# Designing a minibinder against the ATP synthase epsilon chain

The target is the ATP synthase epsilon chain from Candidatus Paceibacterota.

Target sequence: MKTFSLKIISQERELLDKPVQSLSVPGEDGELTILANHAALLSRLQMGELKYIANGVETSMVISRGFLSCSHENEVLVIADTAIEARELSVKKAQEAIEAAKKQILSSNKLEEQIQAEASLRLAMIELKVAKRSL

Starting binder: MRRIEELLEEAISLLENASGDPKSFKKVDELIREVFEASSNKKERIRVIFKLFSAIRKLFRENEELAEVLIQMLIKYYFYFSKRR

The two are predicted to dock like this:
Amino acid sequence: MKTFSLKIISQERELLDKPVQSLSVPGEDGELTILANHAALLSRLQMGELKYIANGVETSMVISRGFLSCSHENEVLVIADTAIEARELSVKKAQEAIEAAKKQILSSNKLEEQIQAEASLRLAMIELKVAKRSL
Amino acid sequence: MRRIEELLEEAISLLENASGDPKSFKKVDELIREVFEASSNKKERIRVIFKLFSAIRKLFRENEELAEVLIQMLIKYYFYFSKRR
């Protein structure tokens, strides 16, 4: 019943700005759940699934690395490099992203490119898992 | 009065090269405030906070404590100017 203001910002756009009942995010040390009147908090987020409940309905998003800020005034901000709602995910596109990342890992001679491709692979695999569940 | 794009580019450069010394910190604080003050609407404020966050994120590996302080400063001005407009 108690709510807090949640804003989600990604790719220079506001994806969400509304009151929610709860927020679960992939923190660096594991899943972190935020409820109304949470203490002030600043936390780094790893890639994974973000979930929030608004009006009793759960919505899932897949996010890349990001940042969580909870204020003393019941305001929560999530900023992530990328974020996409589960219902917008495509199994086909996620599978294509996985194959593209695998090819880049095998063909790349540079460590930096391999690290980026491995991160892209991990994100695409999470997107695939979530997309299949949302069908 | 400078255009928001000039202020934003200057702020990004300062954040990417930020150090913990007091004079550099004061300059960053003033410039972040000016960039947000120059933003005219919600869409522009969102663009500003995202770009500045991206610049600060590069510091997390080198100086996590400084990066956290700068992010707190960024969020402070974002909410301050969002409430005024």
């Amino acid at each position: 019943m108690k709510t807090f203001s949640l804003k989600i910002i990604s790719q220079e756009r506001e994806l969400l700005d509304k009151p929610v009942q709860s927020l679960s995010v992939p923190g660096e040390d594991g899943e972190l759940t935020i409820l109304a009147n949470h203490a002030a908090l600043l936390s780094r987020l790893q890639m994974g699934e973000l979930k929030y409940i608004a009006n009793g309905v759960e919505t899932s998003m897949v996010i890349s690395r990001g940042f969580l800020s909870c204020s003393h005034e019941n305001e929560v901000l999530v900023i992530a490099d990328t974020a996409i709602e589960a219902r917008e995910l495509s199994v086909k596109k996620a599978q294509e992203a996985i194959e593209a990342a695998k090819k880049q890992i095998l063909s790349s001679n540079k460590l930096e490119e391999q690290i980026q491709a491995e991160a892209s692979l991990r994100l695409a695999m999470i997107e695939l898992k979530v997309a299949k569940r949302s069908l | 009065m400078r255009r928001i794009e000039e202020l934003l580019e200057e702020a990004i450069s300062l954040l990417e090269n930020a150090s913990g010394d007091p004079k550099s910190f004061k300059k960053v604080d003033e410039l972040i405030r000016e960039v947000f003050e120059a933003s005219s609407n919600k869409k522009e404020r969102i663009r500003v906070i995202f770009k500045l966050f991206s610049a600060i994120r590069k510091l997390f590996r080198e100086n996590e404590e400084l990066a956290e302080v700068l992010i707190q400063m960024l969020i402070k001005y974002y909410f301050y100017f969002s409430k005024r407009r």

Every structure and every effect on binding described here comes from computation, with no experiment behind it.

## Along the binder's fourth helix

Step 1. What is the predicted binding outcome of E64K with Y78F?

Result: No meaningful shift, so the starting design remains the running best. The binder's new Lys64 forms a salt bridge with target Glu28 but sits near the like charge of target Arg44, effects that may cancel. Binder Phe78, lacking tyrosine's hydroxyl, settles against target Lys7 and Leu77, whereas Tyr78 only grazes the surface.

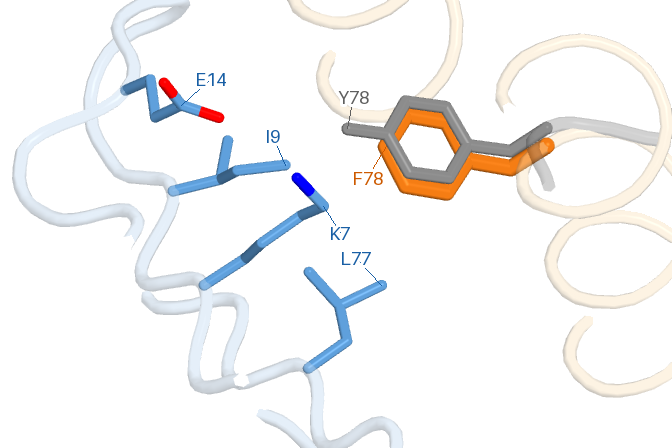
Y78F beside target Lys7, Ile9, Glu14 and Leu77, with the old side chain gray, the new one orange and target residues blue. Only one of the repeated predictions is pictured each time, with dashes for its possible hydrogen bonds; the discussion ignores those that don't recur across predictions.

Step 2. Is the binder predicted to be worse than the running best after I71R?

Result: Yes, it binds worse in the model, and Ile71 stays. Both side chains lie against target Phe67, though binder Phe53 loses touch with target Gly66. A long, charged arginine probably suits this greasy spot less well than a compact hydrocarbon does.

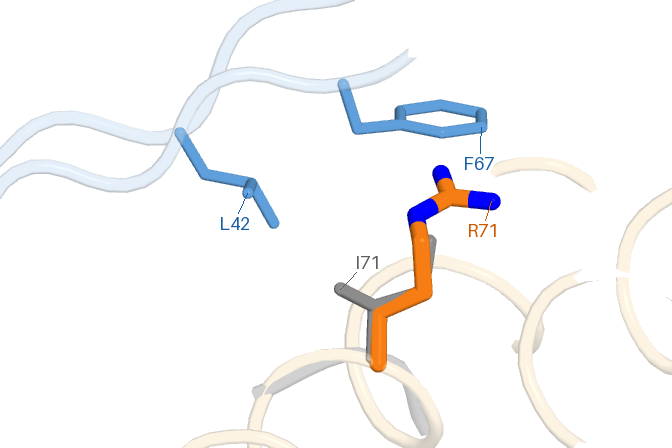
I71R beside target Leu42 and Phe67.

Step 3. If the binder carries F79M, does its modelled binding get stronger?

Result: Yes, it is expected to strengthen, and this variant becomes the running best. Binder Phe79 rests only on target Glu75, while methionine also reaches Lys7 and Leu77. Its flexible chain may fit these target strands better than a rigid ring. Other contacts shift too: binder Ile75 picks up target Leu77, and binder Lys42 gives up its salt bridge to target Asp17.

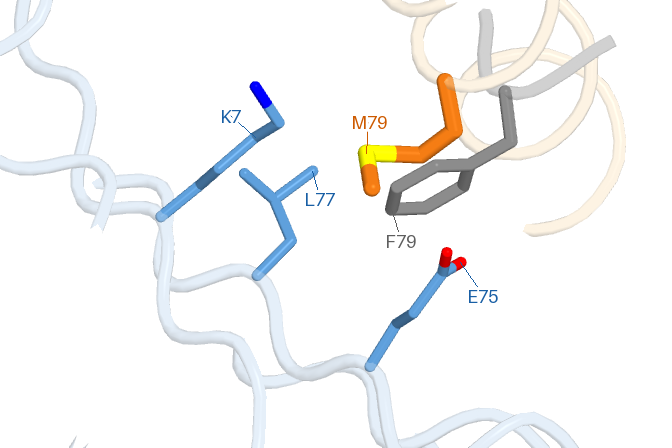
F79M among target Lys7, Glu75 and Leu77.

## The third helix at target Phe67

Step 4. Does F53Y reduce the binder's predicted affinity?

Result: Yes, computed affinity decreases, so Phe53 is kept. Tyrosine preserves the ring's contacts with target Phe67 and Ile79 and adds a hydrogen bond to target Asp81, while binder Ile75 slips off Ile79. The new bond may not repay the cost of fitting in a hydroxyl and stripping away its water.

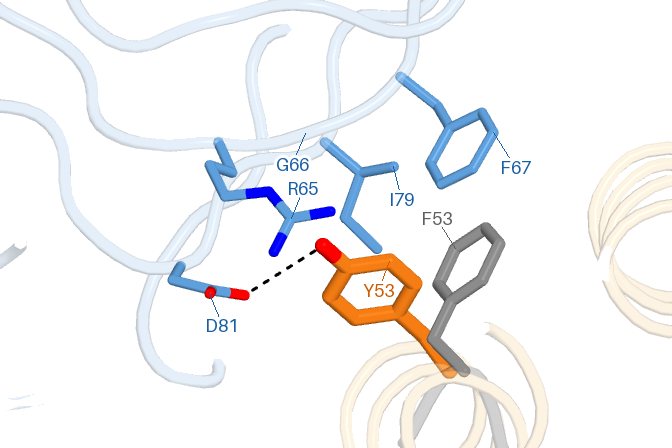
F53Y near target Phe67, Ile79 and Asp81.

Step 5. Claim: the F60E variant is predicted to bind better than the running best. Agree or disagree?

Result: Disagree; the two are about equal in the model, and Phe60 remains. The binder's ring leans on target Arg44 and Phe67. Glutamate exchanges that packing for a salt bridge to Arg44, and binder Glu68 gains one as well, apparently an even trade.

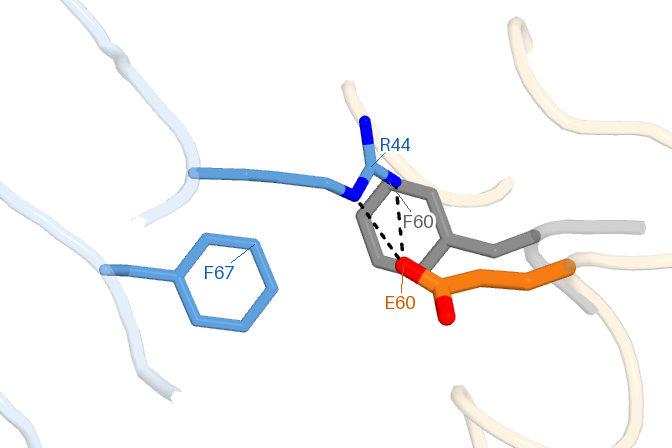
F60E beside target Arg44 and Phe67.

## Across the target's hydrophobic strands

Step 6. Does I71V with I75D hurt or help predicted binding?

Result: It hurts badly, and the pair is dropped. Binder Ile75 covers target Ser69, Leu77 and Ile79, whereas aspartate offers only a hydrogen bond to Ser69. The shorter binder Val71 loses target Phe67 and hardly reaches Leu42. A charge on a hydrophobic patch is a plausible cause, but this step cannot separate the replacements.

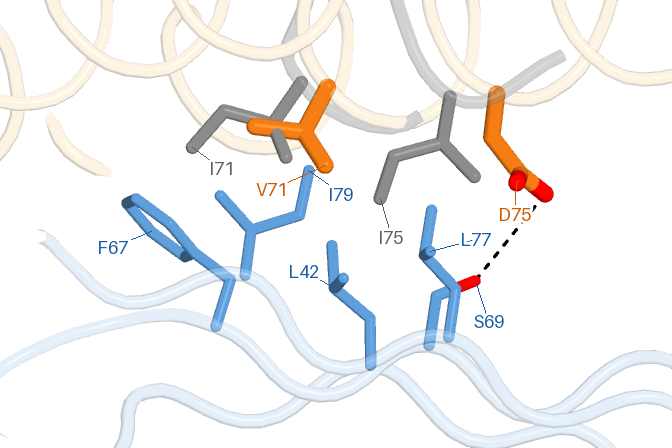
I75D and I71V facing target Leu42, Phe67, Ser69, Leu77 and Ile79.

Step 7. What is the computed binding outcome of F50R with Y78V?

Result: A large reduction, and neither is kept. In the running best, binder Phe50 nestles among target Ile9, Ser10, Gln11, Ile79 and Ala80, and binder Tyr78 now rests on Ile9 and Leu77. The variant cannot be placed reliably on the target, so its contacts are unknown. Losing both rings probably removes much of the nonpolar fit.

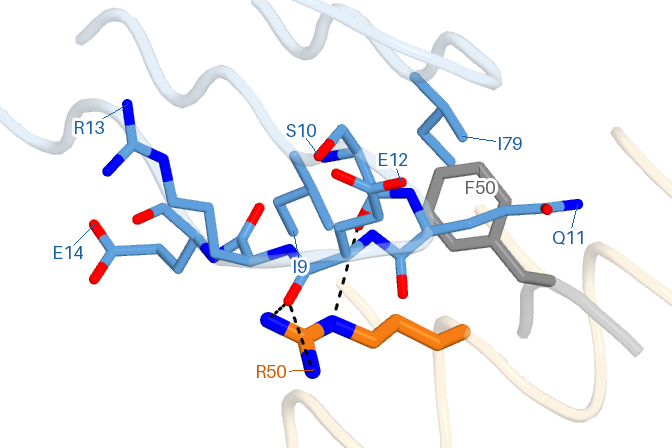
F50R with target Ile9 through Glu14 and Ile79.

Step 8. After I71Y and M79D, is the binder expected to be worse than the running best?

Result: Yes, its predicted binding is far worse, and both are discarded. Binder Asp79 has no stable partner, forfeiting methionine's contacts with target Lys7, Glu75 and Leu77, and Glu75 may repel it. Binder Tyr71 holds on to target Phe67 but loses Leu42. Either replacement could contribute.

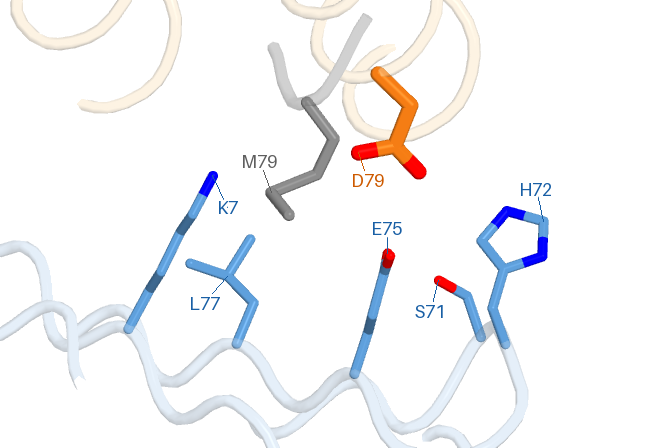
M79D near target Lys7, Glu75 and Leu77.

## Around target Ile9, Ile79 and Arg44

Step 9. If the binder carries I49F and A67Q, does its predicted binding get stronger?

Result: Yes, much stronger in the model, and both join F79M in the running best. Binder Ile49 only brushes target Ile9 and Ile79, while the larger phenylalanine presses against both. Binder Ala67 has no lasting contact, but glutamine hydrogen-bonds to target Arg44. Binder Glu64 and Glu68 also close in on that arginine, Glu64 with a backbone hydrogen bond. The gain could come from filling a hydrophobic gap, from the polar network, or from both.

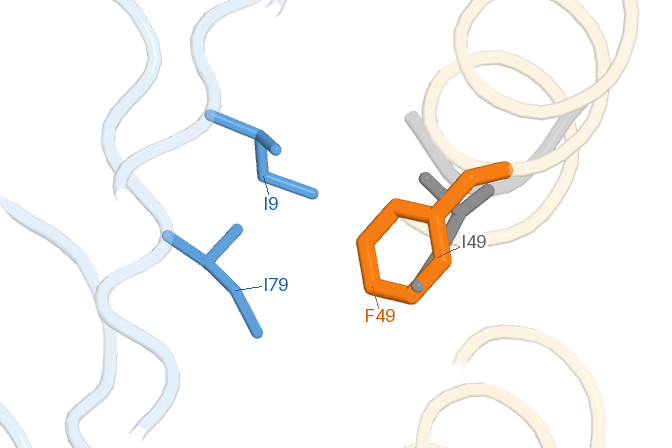
I49F beside target Ile9 and Ile79.

Step 10. Does E64L with E68D reduce the binder's modelled affinity?

Result: Yes, predicted affinity falls sharply, so both glutamates stay. In the running best each touches target Arg44, and binder Glu68 also forms a salt bridge with it and lies against target Leu42. The variant yields no trustworthy bound structure. The shorter aspartate may fall short of these partners, though this step alone cannot assign blame.

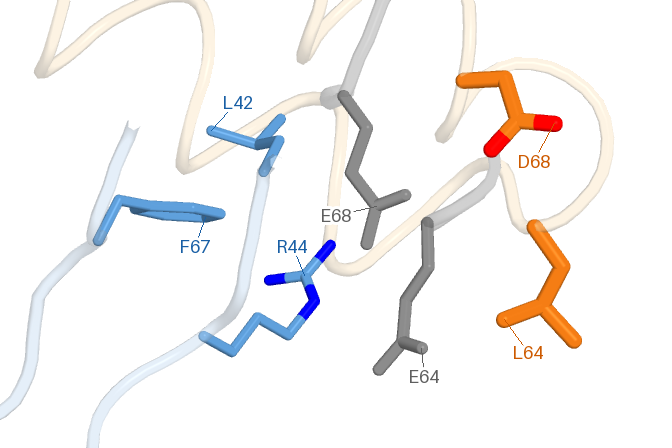
E68D and E64L, laid onto the earlier design's pose, near target Leu42, Arg44 and Phe67.

## The middle and start of the fourth helix

Step 11. Claim: I75A gives a better predicted binder than the running best. Agree or disagree?

Result: Disagree; it comes out about equal and is not adopted. Alanine gives up most of isoleucine's contact with target Ser69, Leu77 and Ile79. Neighbours may compensate, as binder Phe49 reaches target Leu77 and binder Tyr78 hydrogen-bonds to target Glu14.

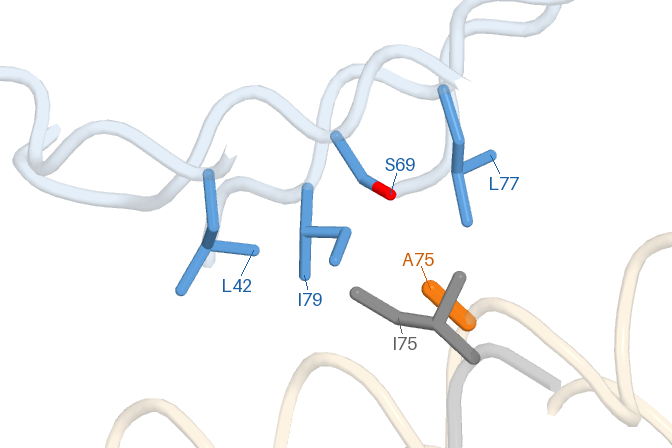
I75A opposite target Leu42, Ser69, Leu77 and Ile79.

Step 12. Does I71V with I75A hurt or help computed binding?

Result: Neither, and both isoleucines remain. Binder Val71 still meets target Phe67, while binder Ala75 just skims Ser69 and Leu77. Since smaller nonpolar residues are tolerated here, Asp75 looks like the culprit in step 6, although the running best has changed in between.

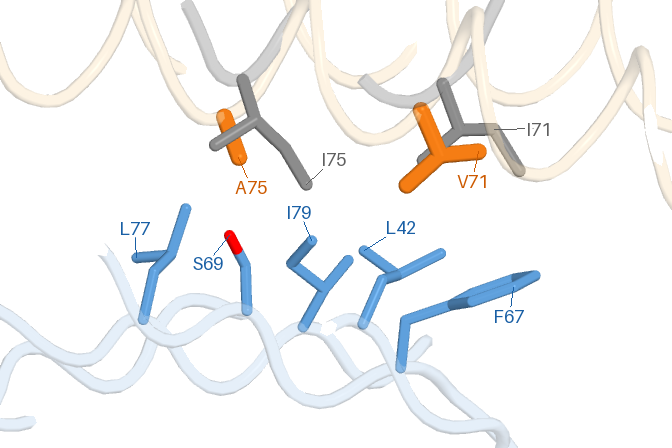
I75A and I71V with target Leu42, Phe67, Ser69, Leu77 and Ile79.

Step 13. What is the predicted binding outcome of E64L alone?

Result: No real shift, so Glu64 is retained. Leucine loses the backbone hydrogen bond to target Arg44 but still lies alongside that residue. This points to E68D, alone or in combination with E64L, as the source of the loss in step 10.

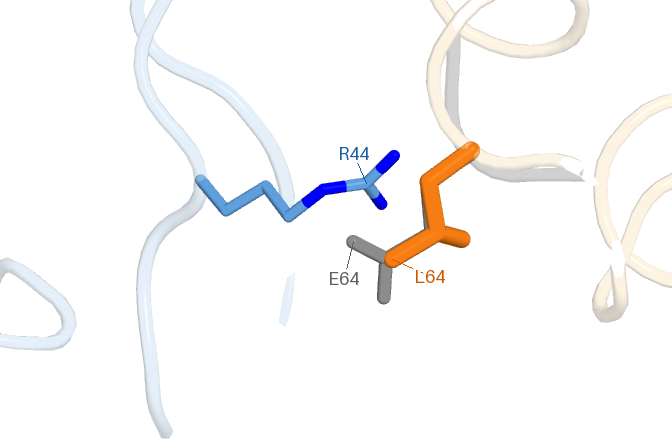
E64L next to target Arg44.

Step 14. After K23E and E64L, is modelled binding worse than that of the running best?

Result: No, it is predicted to be about the same, and neither is carried forward. Binder Leu64 again rests on target Arg44. Binder position 23, on the second helix, has no persistent target contact with either charge, which probably explains why the reversal adds little.

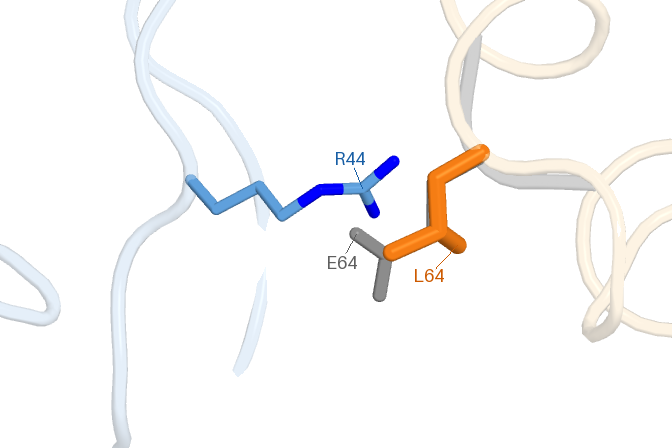
E64L shown with target Arg44.

## Along the binder's third helix

Step 15. If the binder carries K42V and S54N, is its binding expected to strengthen?

Result: No, computed binding stays about level, and the running best is unchanged. Binder Val42 still touches target Glu14 but cannot make lysine's salt bridge; a new hydrogen bond from binder Tyr78 to Glu14 may offset that. Binder Asn54, like the serine it replaces, only grazes the target near Gln11.

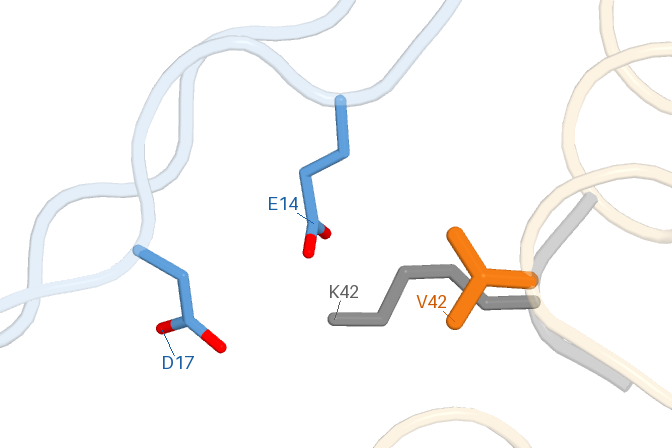
K42V near target Glu14 and Asp17.

Step 16. Does R33A with F53L reduce predicted affinity?

Result: No, modelled affinity seems steady, and the pair is left out. Binder position 33 has no stable target contact before or after. Binder Leu53 makes only faint contact with target Phe67 and Ile79, where phenylalanine sits snugly. The contacts do not explain why that loss costs so little.

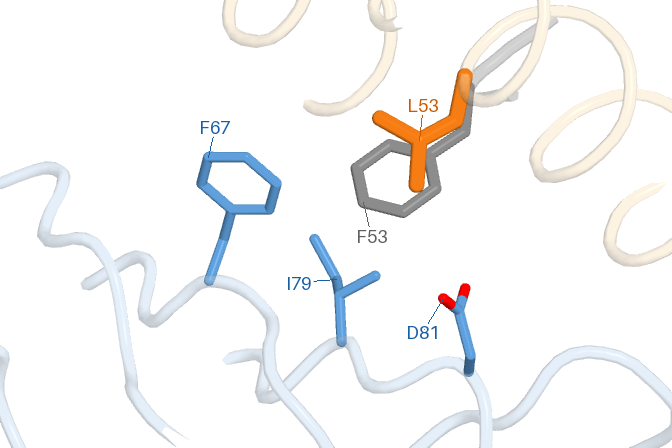
F53L beside target Phe67, Ile79 and Asp81.

## The whole interface

The best design overall comes from step 9. It carries I49F, A67Q and F79M, has a confidently modelled interface, and is predicted to bind far better than the starting design.

Final binder: MRRIEELLEEAISLLENASGDPKSFKKVDELIREVFEASSNKKERIRVFFKLFSAIRKLFRENEELQEVLIQMLIKYYMYFSKRR

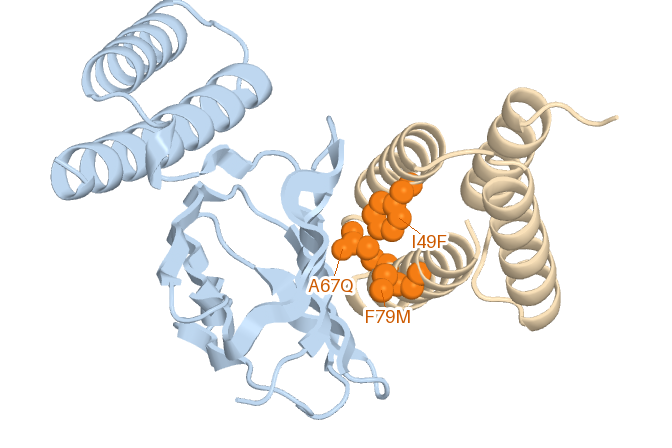
The final complex, with the target pale blue, the binder pale orange and the side chains changed by I49F, A67Q and F79M as orange spheres.

The predictions favor hydrophobic cover over target Ile9, Phe67, Leu77 and Ile79. Binder Phe49, Phe50 and Tyr78 supply aromatic bulk, though none is tested alone, and flexible methionine outperforms phenylalanine at position 79. Binder positions 53, 71 and 75 seem to need nonpolar character more than size, tolerating leucine, valine and alanine respectively.

Around target Arg44, the predictions favor polar side chains with enough reach, namely binder Gln67 and Glu68, both judged from paired replacements. Binder positions 42, 60 and 64 are more forgiving. Salt bridges from binder Arg57 to target Asp81, and from binder Lys83 to target Glu73 and Glu75, are present but untested.

In the binder, the predictions argue against tyrosine at 53 and arginine at 71. Paired replacements also warn against aspartate at 68, 75 or 79, and against removing the rings at 50 and 78 together. On this target's hydrophobic face, they favor keeping side chains nonpolar even where a polar one would add a hydrogen bond.